Side-chain substitutions in a nanobody against a Floricoccus polyketide cyclase

The nanobody covered a largely hydrophobic helical surface of a polyketide cyclase from Floricoccus, along with a neighboring loop bearing lysines, a threonine and a phenylalanine. Every structure and binding outcome described here was predicted by computation, and none was measured.

Target sequence: MEKLFENKTVISADIDEVKNILASSNISQWAYDISGSTECGDDLLELKRPKKTFNGREILNITDGGNEVFYDIKGDKLDYKIKFELTSIGNSTLINEIFYVESRKSFMIILKIMKPIIKKEFMKNLNTLAYILDT

Starting nanobody sequence: QVQLVESGGGLVQAGGSLRLSCAASGFTSSLRIMWWYRQAPGKEREWVAAIYSGDGRTWYADSVKGRFTISRDNAKNTVYLQMNSLKPEDTAVYYCNVNELYRAFEFNTYWGQGTQVTVSA

The predicted pose of the binder on its target:
């Protein structure tokens, strides 16, 4: 797996609140380009998107590792992982979102060109998460 | 409607040169990756070179580095492949291919009809 990008943000919420929403199966609550999820066995979720992508059917596994949450996504063209590192800072939480990808060389060329677009869309999701948790 | 028209293929002796052209039209996005692929008889299609429309970055397969050069003419919406020091193993049908980029995980793919390149010993 190769790191494609990192995003960082601070959320005005307790670390356990942040971890609970990230580890929940309700990804569409804060990820605007996910319209839903459906259980497909053994702690696996099939992601639904409002619009088709090149990755077709995407299967998500969520792992809770203390102050880290891991998303492992397997799709038709691309497998990727998202690592959320959480750090308590007073009454707030620092999130470091790290996006990892593995694919053949020709597809990696496409992804590296698309990196600014992908990074920005994932940052938009983090901003939504921050908004939901800000009280 | 998207159209890709290749030209410039032919027969050439080993050590010779050819220049392929791909005239491209009908795209709605300025963010495009333009590729040359090739397919030899009995083999899978493989990428050879790529160029990004946004900043002109280029990529090459290891088998052609130093021998092939991809370039573009934005005024004509045309991509070129300059093939030098040709070898018999470069014999293939060469295809123009375009990925039209939109948003994360979304792009369209288009193929040309191909042009034959034959390199004699």
């Amino acid at each position: 797996m190769e790191k494609l990008f990192e995003n960082k943000t601070v959320i005005s919420a307790d670390i356990d609140e942040v971890k609970n929403i990230l580890a929940s199966s309700n990804i569409s609550q804060w990820a605007y380009d996910i319209s839903g999820s459906t259980e497909c066995g053994d702690d696996l979720l099939e992601l639904k998107r409002p619009k088709k992508t090149f990755n077709g059917r995407e299967i998500l596994n969520i792992t809770d590792g203390g102050n880290e949450v891991f998303y492992d996504i397997k799709g038709d063209k691309l497998d990727y992982k998202i690592k959320f590192e959480l750090t308590s800072i007073g009454n707030s939480t620092l999130i470091n979102e790290i996006f990892y990808v593995e694919s053949r060389k020709s597809f990696m060329i496409i992804l590296k060109i698309m990196k600014p677009i992908i990074k920005k869309e994932f940052m938009k999701n983090l901003n939504t998460l921050a908004y939901i948790l800000d009280t | 409607q998207v159209q890709l028209v290749e030209s410039g293929g032919g027969l050439v002796q080993a050590g010779g040169s050819l220049r392929l052209s791909c005239a491209a039209s009908g795209f709605t996005s300025s963010l495009r990756i333009m590729w040359w692929y090739r397919q030899a008889p009995g083999k899978e299609r493989e990428w050879v070179a790529a160029i990004y429309s946004g900043d002109g970055r280029t990529w090459y397969a290891d088998s052609v580095k130093g021998r092939f050069t991809i370039s573009r003419d934005n005024a004509k919406n045309t991509v070129y492949l300059q093939m030098n020091s040709l070898k018999p193993e470069d014999t293939a049908v060469y295809y123009c291919n375009v990925n039209e980029l939109y948003r994360a995980f979304e792009f369209n793919t288009y193929w040309g009809q191909g042009t034959q390149v034959t390199v004699s010993a």

Residues are numbered sequentially along each chain, without an antibody numbering scheme. Each mutant was made from, and compared with, the best design up to that point, called the parent.

The first mutant was Leu101→Lys/Tyr102→Ile, in the binder's CDR3. Leu101 had rested against target Met114, while Tyr102 only grazed target Ile117. The predicted effect was strongly negative. The mutant could not be placed reliably on the target, perhaps because a charge now faced a nonpolar surface, although the two substitutions were not separated here.

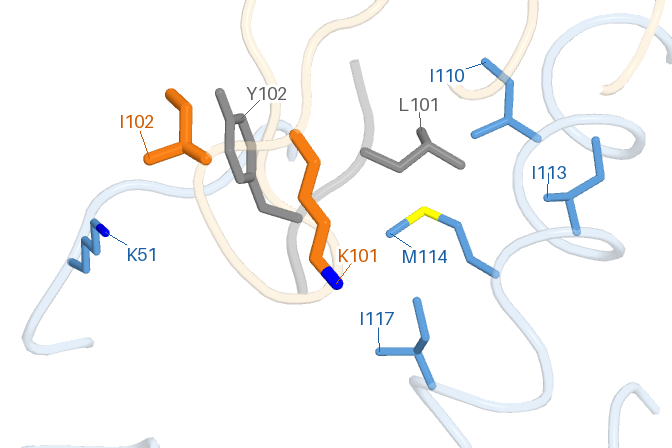
Leu101→Lys/Tyr102→Ile laid onto the parent's pose, with old side chains in gray, new ones in orange, and target residues including Met114 and Ile117 in blue. In every panel, a dashed line is a polar contact in that particular model; only those that persist from model to model count as bonds in the text.

Phe107→Met changed a CDR3 residue that touched Phe54, Ile110, Met114 and the target's own Phe107, all on the cyclase. This mutant was superior by the score and became the parent. Methionine kept those contacts except Met114, and its flexible, nonpolar chain may have fitted the patch more easily than a rigid ring.

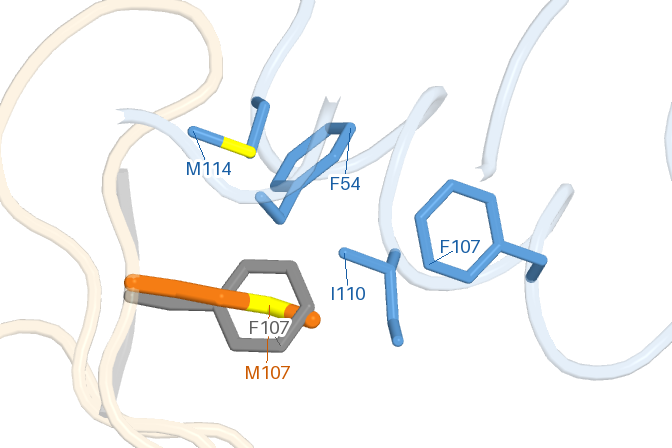
Binder Phe107→Met among target Phe54, Phe107, Ile110 and Met114.

Tyr52→Asp/Arg103→Ala replaced a CDR2 tyrosine lying against target Ile113 and a CDR3 arginine salt-bridged to target Glu121. The predicted effect was neutral, so the parent stayed. Asp52 still met Ile113, Ala103 barely reached the target, and binder Phe105 gained contact with target Arg49. The salt bridge seemed dispensable, unless the changes offset each other.

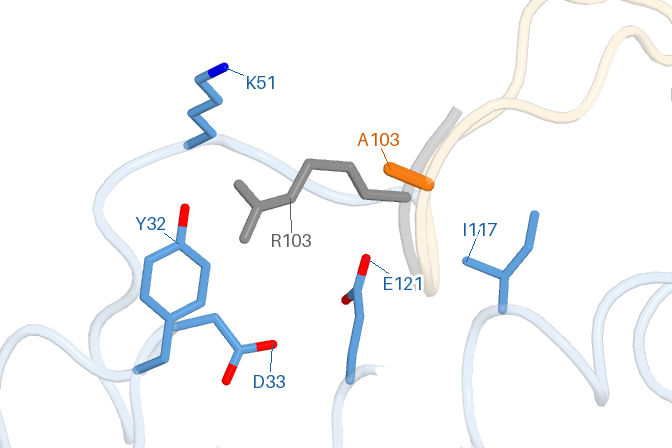
Arg103→Ala with target Tyr32, Asp33, Lys51, Ile117 and Glu121.

Next came Leu31→Ile/Phe105→Ser. Leu31, in CDR1, brushed target Ile117. Phe105, in CDR3, sat among target Thr53, Phe54, Leu78, Tyr80, Phe99, Ile118 and Phe122, with a backbone hydrogen bond to Phe54. By the score, the mutant was far inferior. Ile31 behaved like leucine, but Ser105 lost the hydrophobic pocket, instead touching target Arg49 and Thr53 and hydrogen-bonding to Asp33. Binder Ala104 also stopped packing against target Glu121. The vacated pocket was the likeliest cause, though the pair could not establish it.

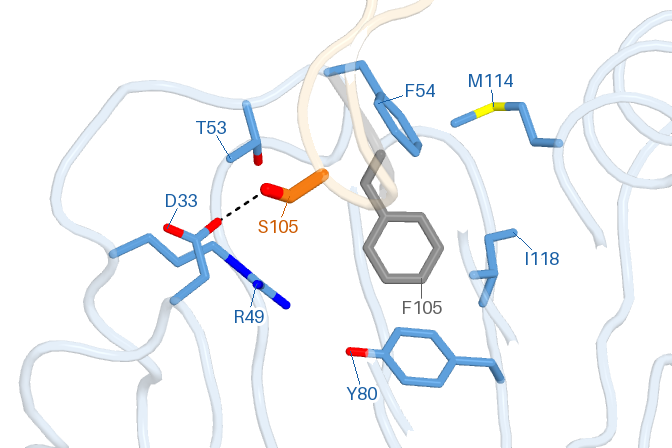
Phe105→Ser with target residues including Asp33, Arg49, Thr53 and Phe54.

Phe105→Tyr added only a hydroxyl to the binder's ring in that pocket. The predicted effect was negative. Tyrosine retained target Thr53 and the backbone bond to Phe54 but lost the other packing, suggesting that the pocket did not readily accept a longer ring system with a polar tip.

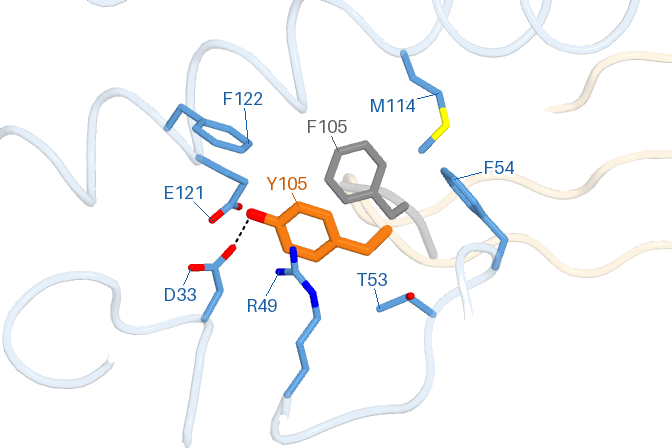
Phe105→Tyr with target residues including Thr53, Phe54 and Phe122.

Leu101→Lys was then made alone, at a binder leucine that now touched target Ile113 and Met114. It proved far inferior by the score, and no dependable binding arrangement emerged. Lysine therefore did harm without any change at position 102, probably through the cost of burying its charge against nonpolar side chains.

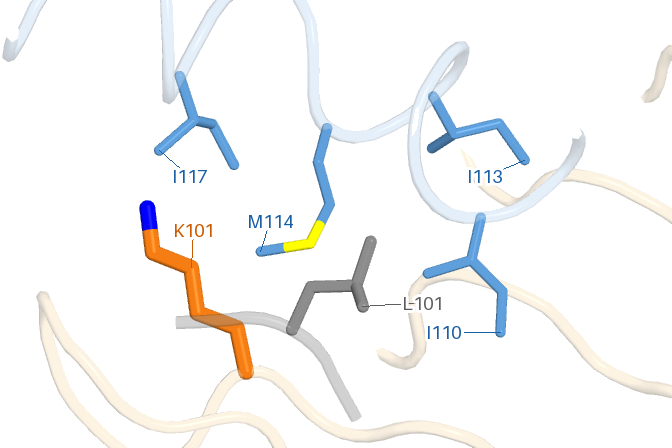
Leu101→Lys laid onto the parent's pose, beside target Ile110, Ile113, Met114 and Ile117.

Tyr102→Leu/Glu106→Arg altered two lightly engaged CDR3 residues: Tyr102 skimmed target Ile117, and Glu106 skimmed target Met114 and the loop from Lys51 to Phe54. The predicted effect was positive, and both substitutions were carried forward. Leu102 made no steady contact. Arg106 formed a salt bridge with target Asp33, hydrogen-bonded to the backbone of Lys51 and Lys52, and lay against Lys51 and Thr53. Binder Arg103 gained target Tyr32, while binder Phe105 lost target Phe99. Closer engagement of the loop plausibly helped, but either substitution could have contributed.

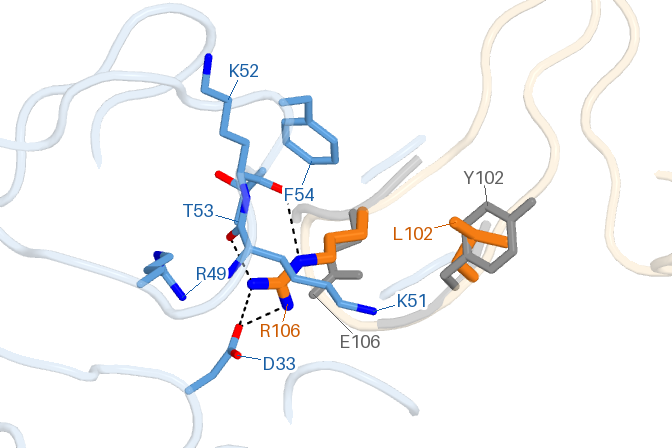
Tyr102→Leu/Glu106→Arg with target residues including Asp33, Lys51, Lys52 and Thr53.

Phe105→Lys replaced the binder ring then contacting target Thr53, Phe54, Leu78, Ile118 and Phe122. A strongly negative predicted effect followed. The nanobody's placement became uncertain, consistent with a pocket that disfavored a charged group.

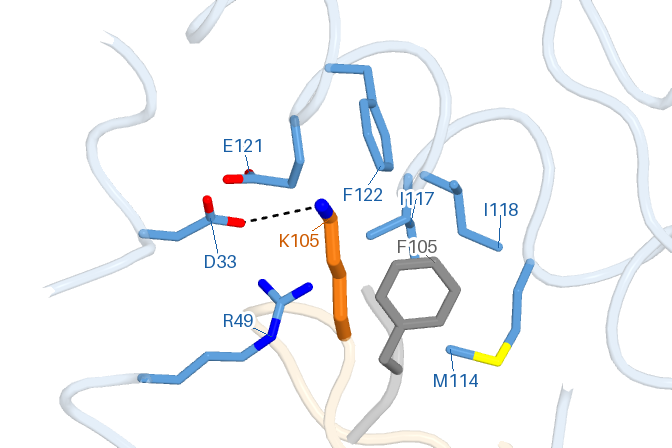
Phe105→Lys with target residues including Ile118, Glu121 and Phe122.

In Ile33→Met/Asn99→Met, the old CDR1 isoleucine had pressed against target Ile110 and Ile113, and the CDR3 asparagine had just reached Ile110. The mutant was far inferior by the score and gave no trustworthy complex. The longer side chains may have crowded the helix, but neither could be blamed individually.

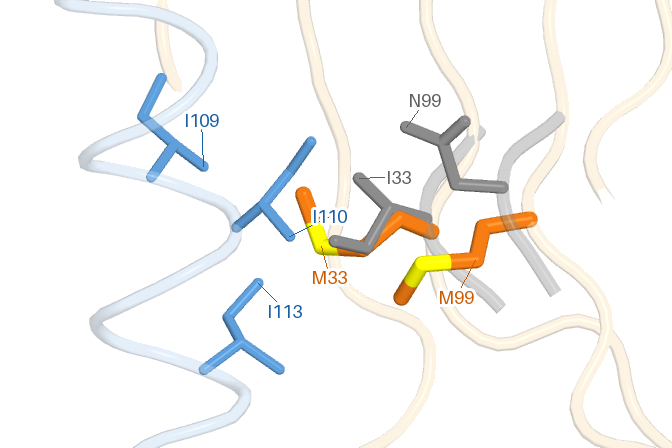
Ile33→Met/Asn99→Met laid onto the parent's pose, near target Ile109, Ile110 and Ile113.

Arg103→Glu/Arg106→Ile exchanged two CDR3 arginines. Arg103 had packed against and hydrogen-bonded to target Tyr32 and formed salt bridges with Asp33 and Glu121, while Arg106 held target Asp33 and the Lys51 loop. The result was superior by the score and became the parent. Glu103 paired with target Lys51, and Ile106 lay against Lys51 and Thr53. Binder Ala104 gained target Ile117 but lost its backbone hydrogen bond to Glu121. A less positive CDR3 may have suited the lysine-bearing loop, and the lost polar bonds may have been worth little, since water competes for such groups.

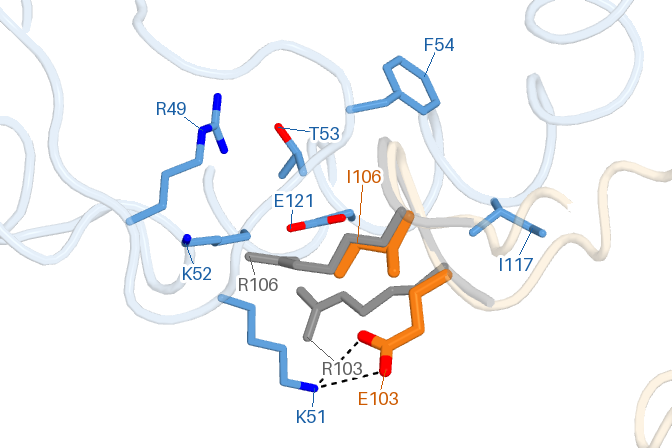
Arg103→Glu/Arg106→Ile with target residues including Lys51, Thr53 and Glu121.

Tyr52→Asp was now made alone, replacing the CDR2 ring beside target Ile113. Its predicted effect was strongly negative, and no reliable placement was found. Aspartate is a poor partner for isoleucine, yet an earlier parent had tolerated it alongside Arg103→Ala. Its cost apparently depended on the rest of the binder, in a way the contacts did not explain.

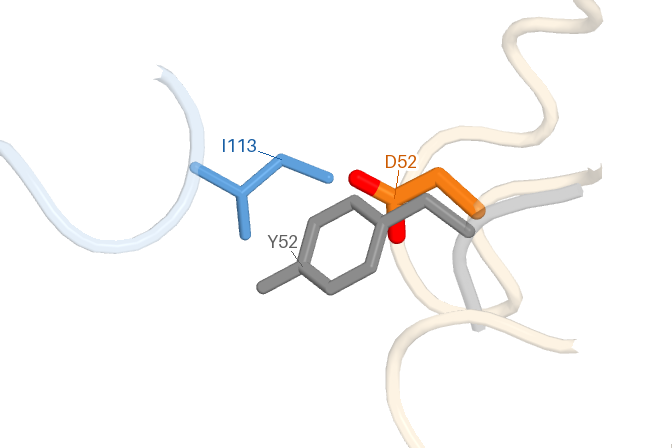
Tyr52→Asp laid onto the parent's pose, next to target Ile113.

Trp59→Asp/Phe105→Asp changed the CDR2 tryptophan covering target Ile109 and Ile113, together with the CDR3 phenylalanine in the pocket. This mutant was far inferior by the score. It could not be positioned with confidence, probably because charges had replaced aromatic packing at two nonpolar sites.

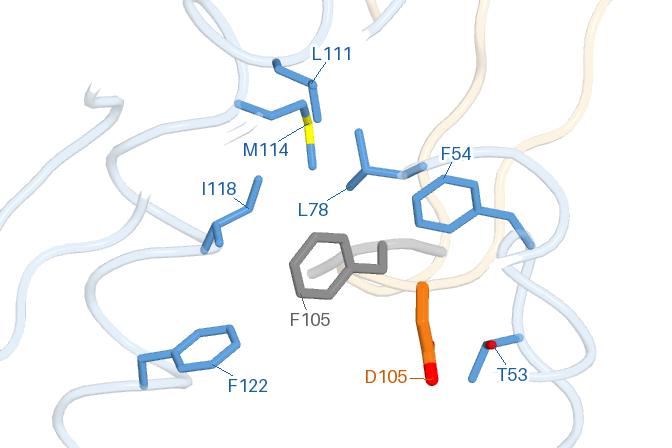
Phe105→Asp with target residues including Phe54, Leu78, Ile118 and Phe122.

Leu102→Tyr restored the binder's original residue where leucine had no consistent target contact. The predicted effect was negative. Tyrosine again grazed target Ile117, and binder Ala104 lost its packing there. Leucine thus seemed to help indirectly, perhaps by influencing the shape of CDR3.

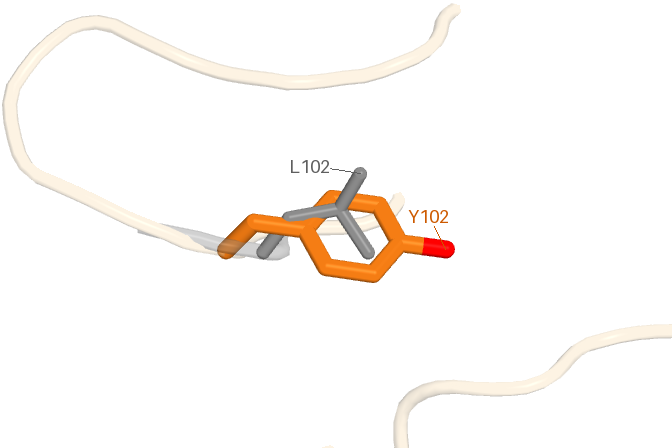
Leu102→Tyr, with no target residue close enough to be drawn.

Ile33→Leu moved a branch in the CDR1 side chain touching target Ile110 and Ile113. The mutant was about level by the score and was not kept. Leu33 met target Ile109 and Ile110, binder Phe105 gained target Leu78, and binder Met107 lost target Phe107. These small exchanges of nonpolar contacts presumably balanced out.

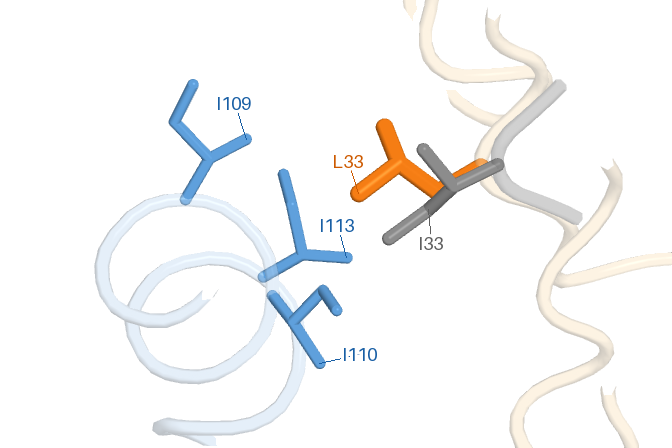
Ile33→Leu beside target Ile109, Ile110 and Ile113.

Phe105→His replaced the binder ring lying among target Thr53, Phe54, Phe99, Ile118 and Phe122. Here the predicted effect was strongly negative. Histidine kept Thr53 and the backbone bond to Phe54, touched target Arg49, and hydrogen-bonded to it and Asp33. Binder Ile106 lost target Thr53. As with serine, new polar bonds apparently could not make up for leaving the hydrophobic pocket.

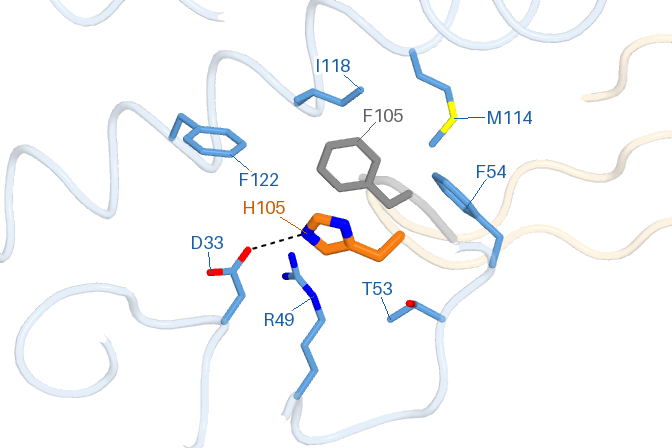
Phe105→His with target residues including Asp33, Arg49, Thr53 and Phe54.

The best design carried Tyr102→Leu/Arg103→Glu/Glu106→Ile/Phe107→Met, all in CDR3. It was far superior to the starting nanobody by the score, and its interface was predicted with confidence.

Final nanobody sequence: QVQLVESGGGLVQAGGSLRLSCAASGFTSSLRIMWWYRQAPGKEREWVAAIYSGDGRTWYADSVKGRFTISRDNAKNTVYLQMNSLKPEDTAVYYCNVNELLEAFIMNTYWGQGTQVTVSA

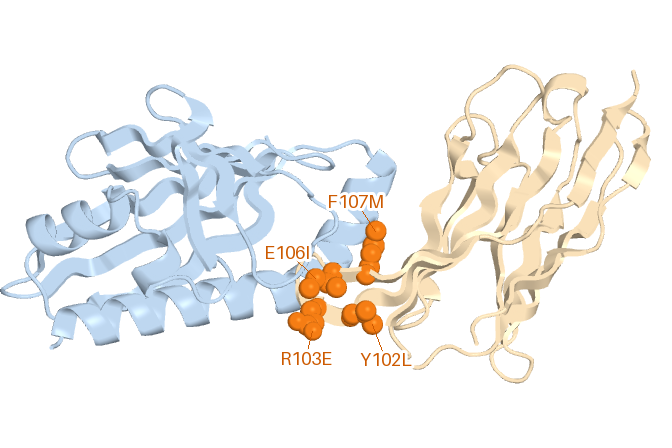
The whole final complex, with the target in pale blue, the binder in pale orange, and side chains that differ from the start as orange spheres.

The predictions favored a binder that covered the target's helical face, from Ile109 to Met114, with nonpolar and aromatic side chains: Ile33 (or leucine), Trp35, Trp47, Tyr52, Trp59 and Leu101, although the tryptophans were never varied alone. They favored phenylalanine at binder position 105, reaching target Phe54, Ile118 and Phe122, over every alternative tried. Around that anchor they preferred methionine at 107, leucine at 102, and Glu103 together with Ile106 facing target Lys51 and Thr53. They disfavored polar or charged groups at binder position 105, lysine at 101, paired methionines at 33 and 99 and, in the final background, aspartate at 52. Charge was best accommodated beside the target's polar loop, where it had an opposite charge to pair with.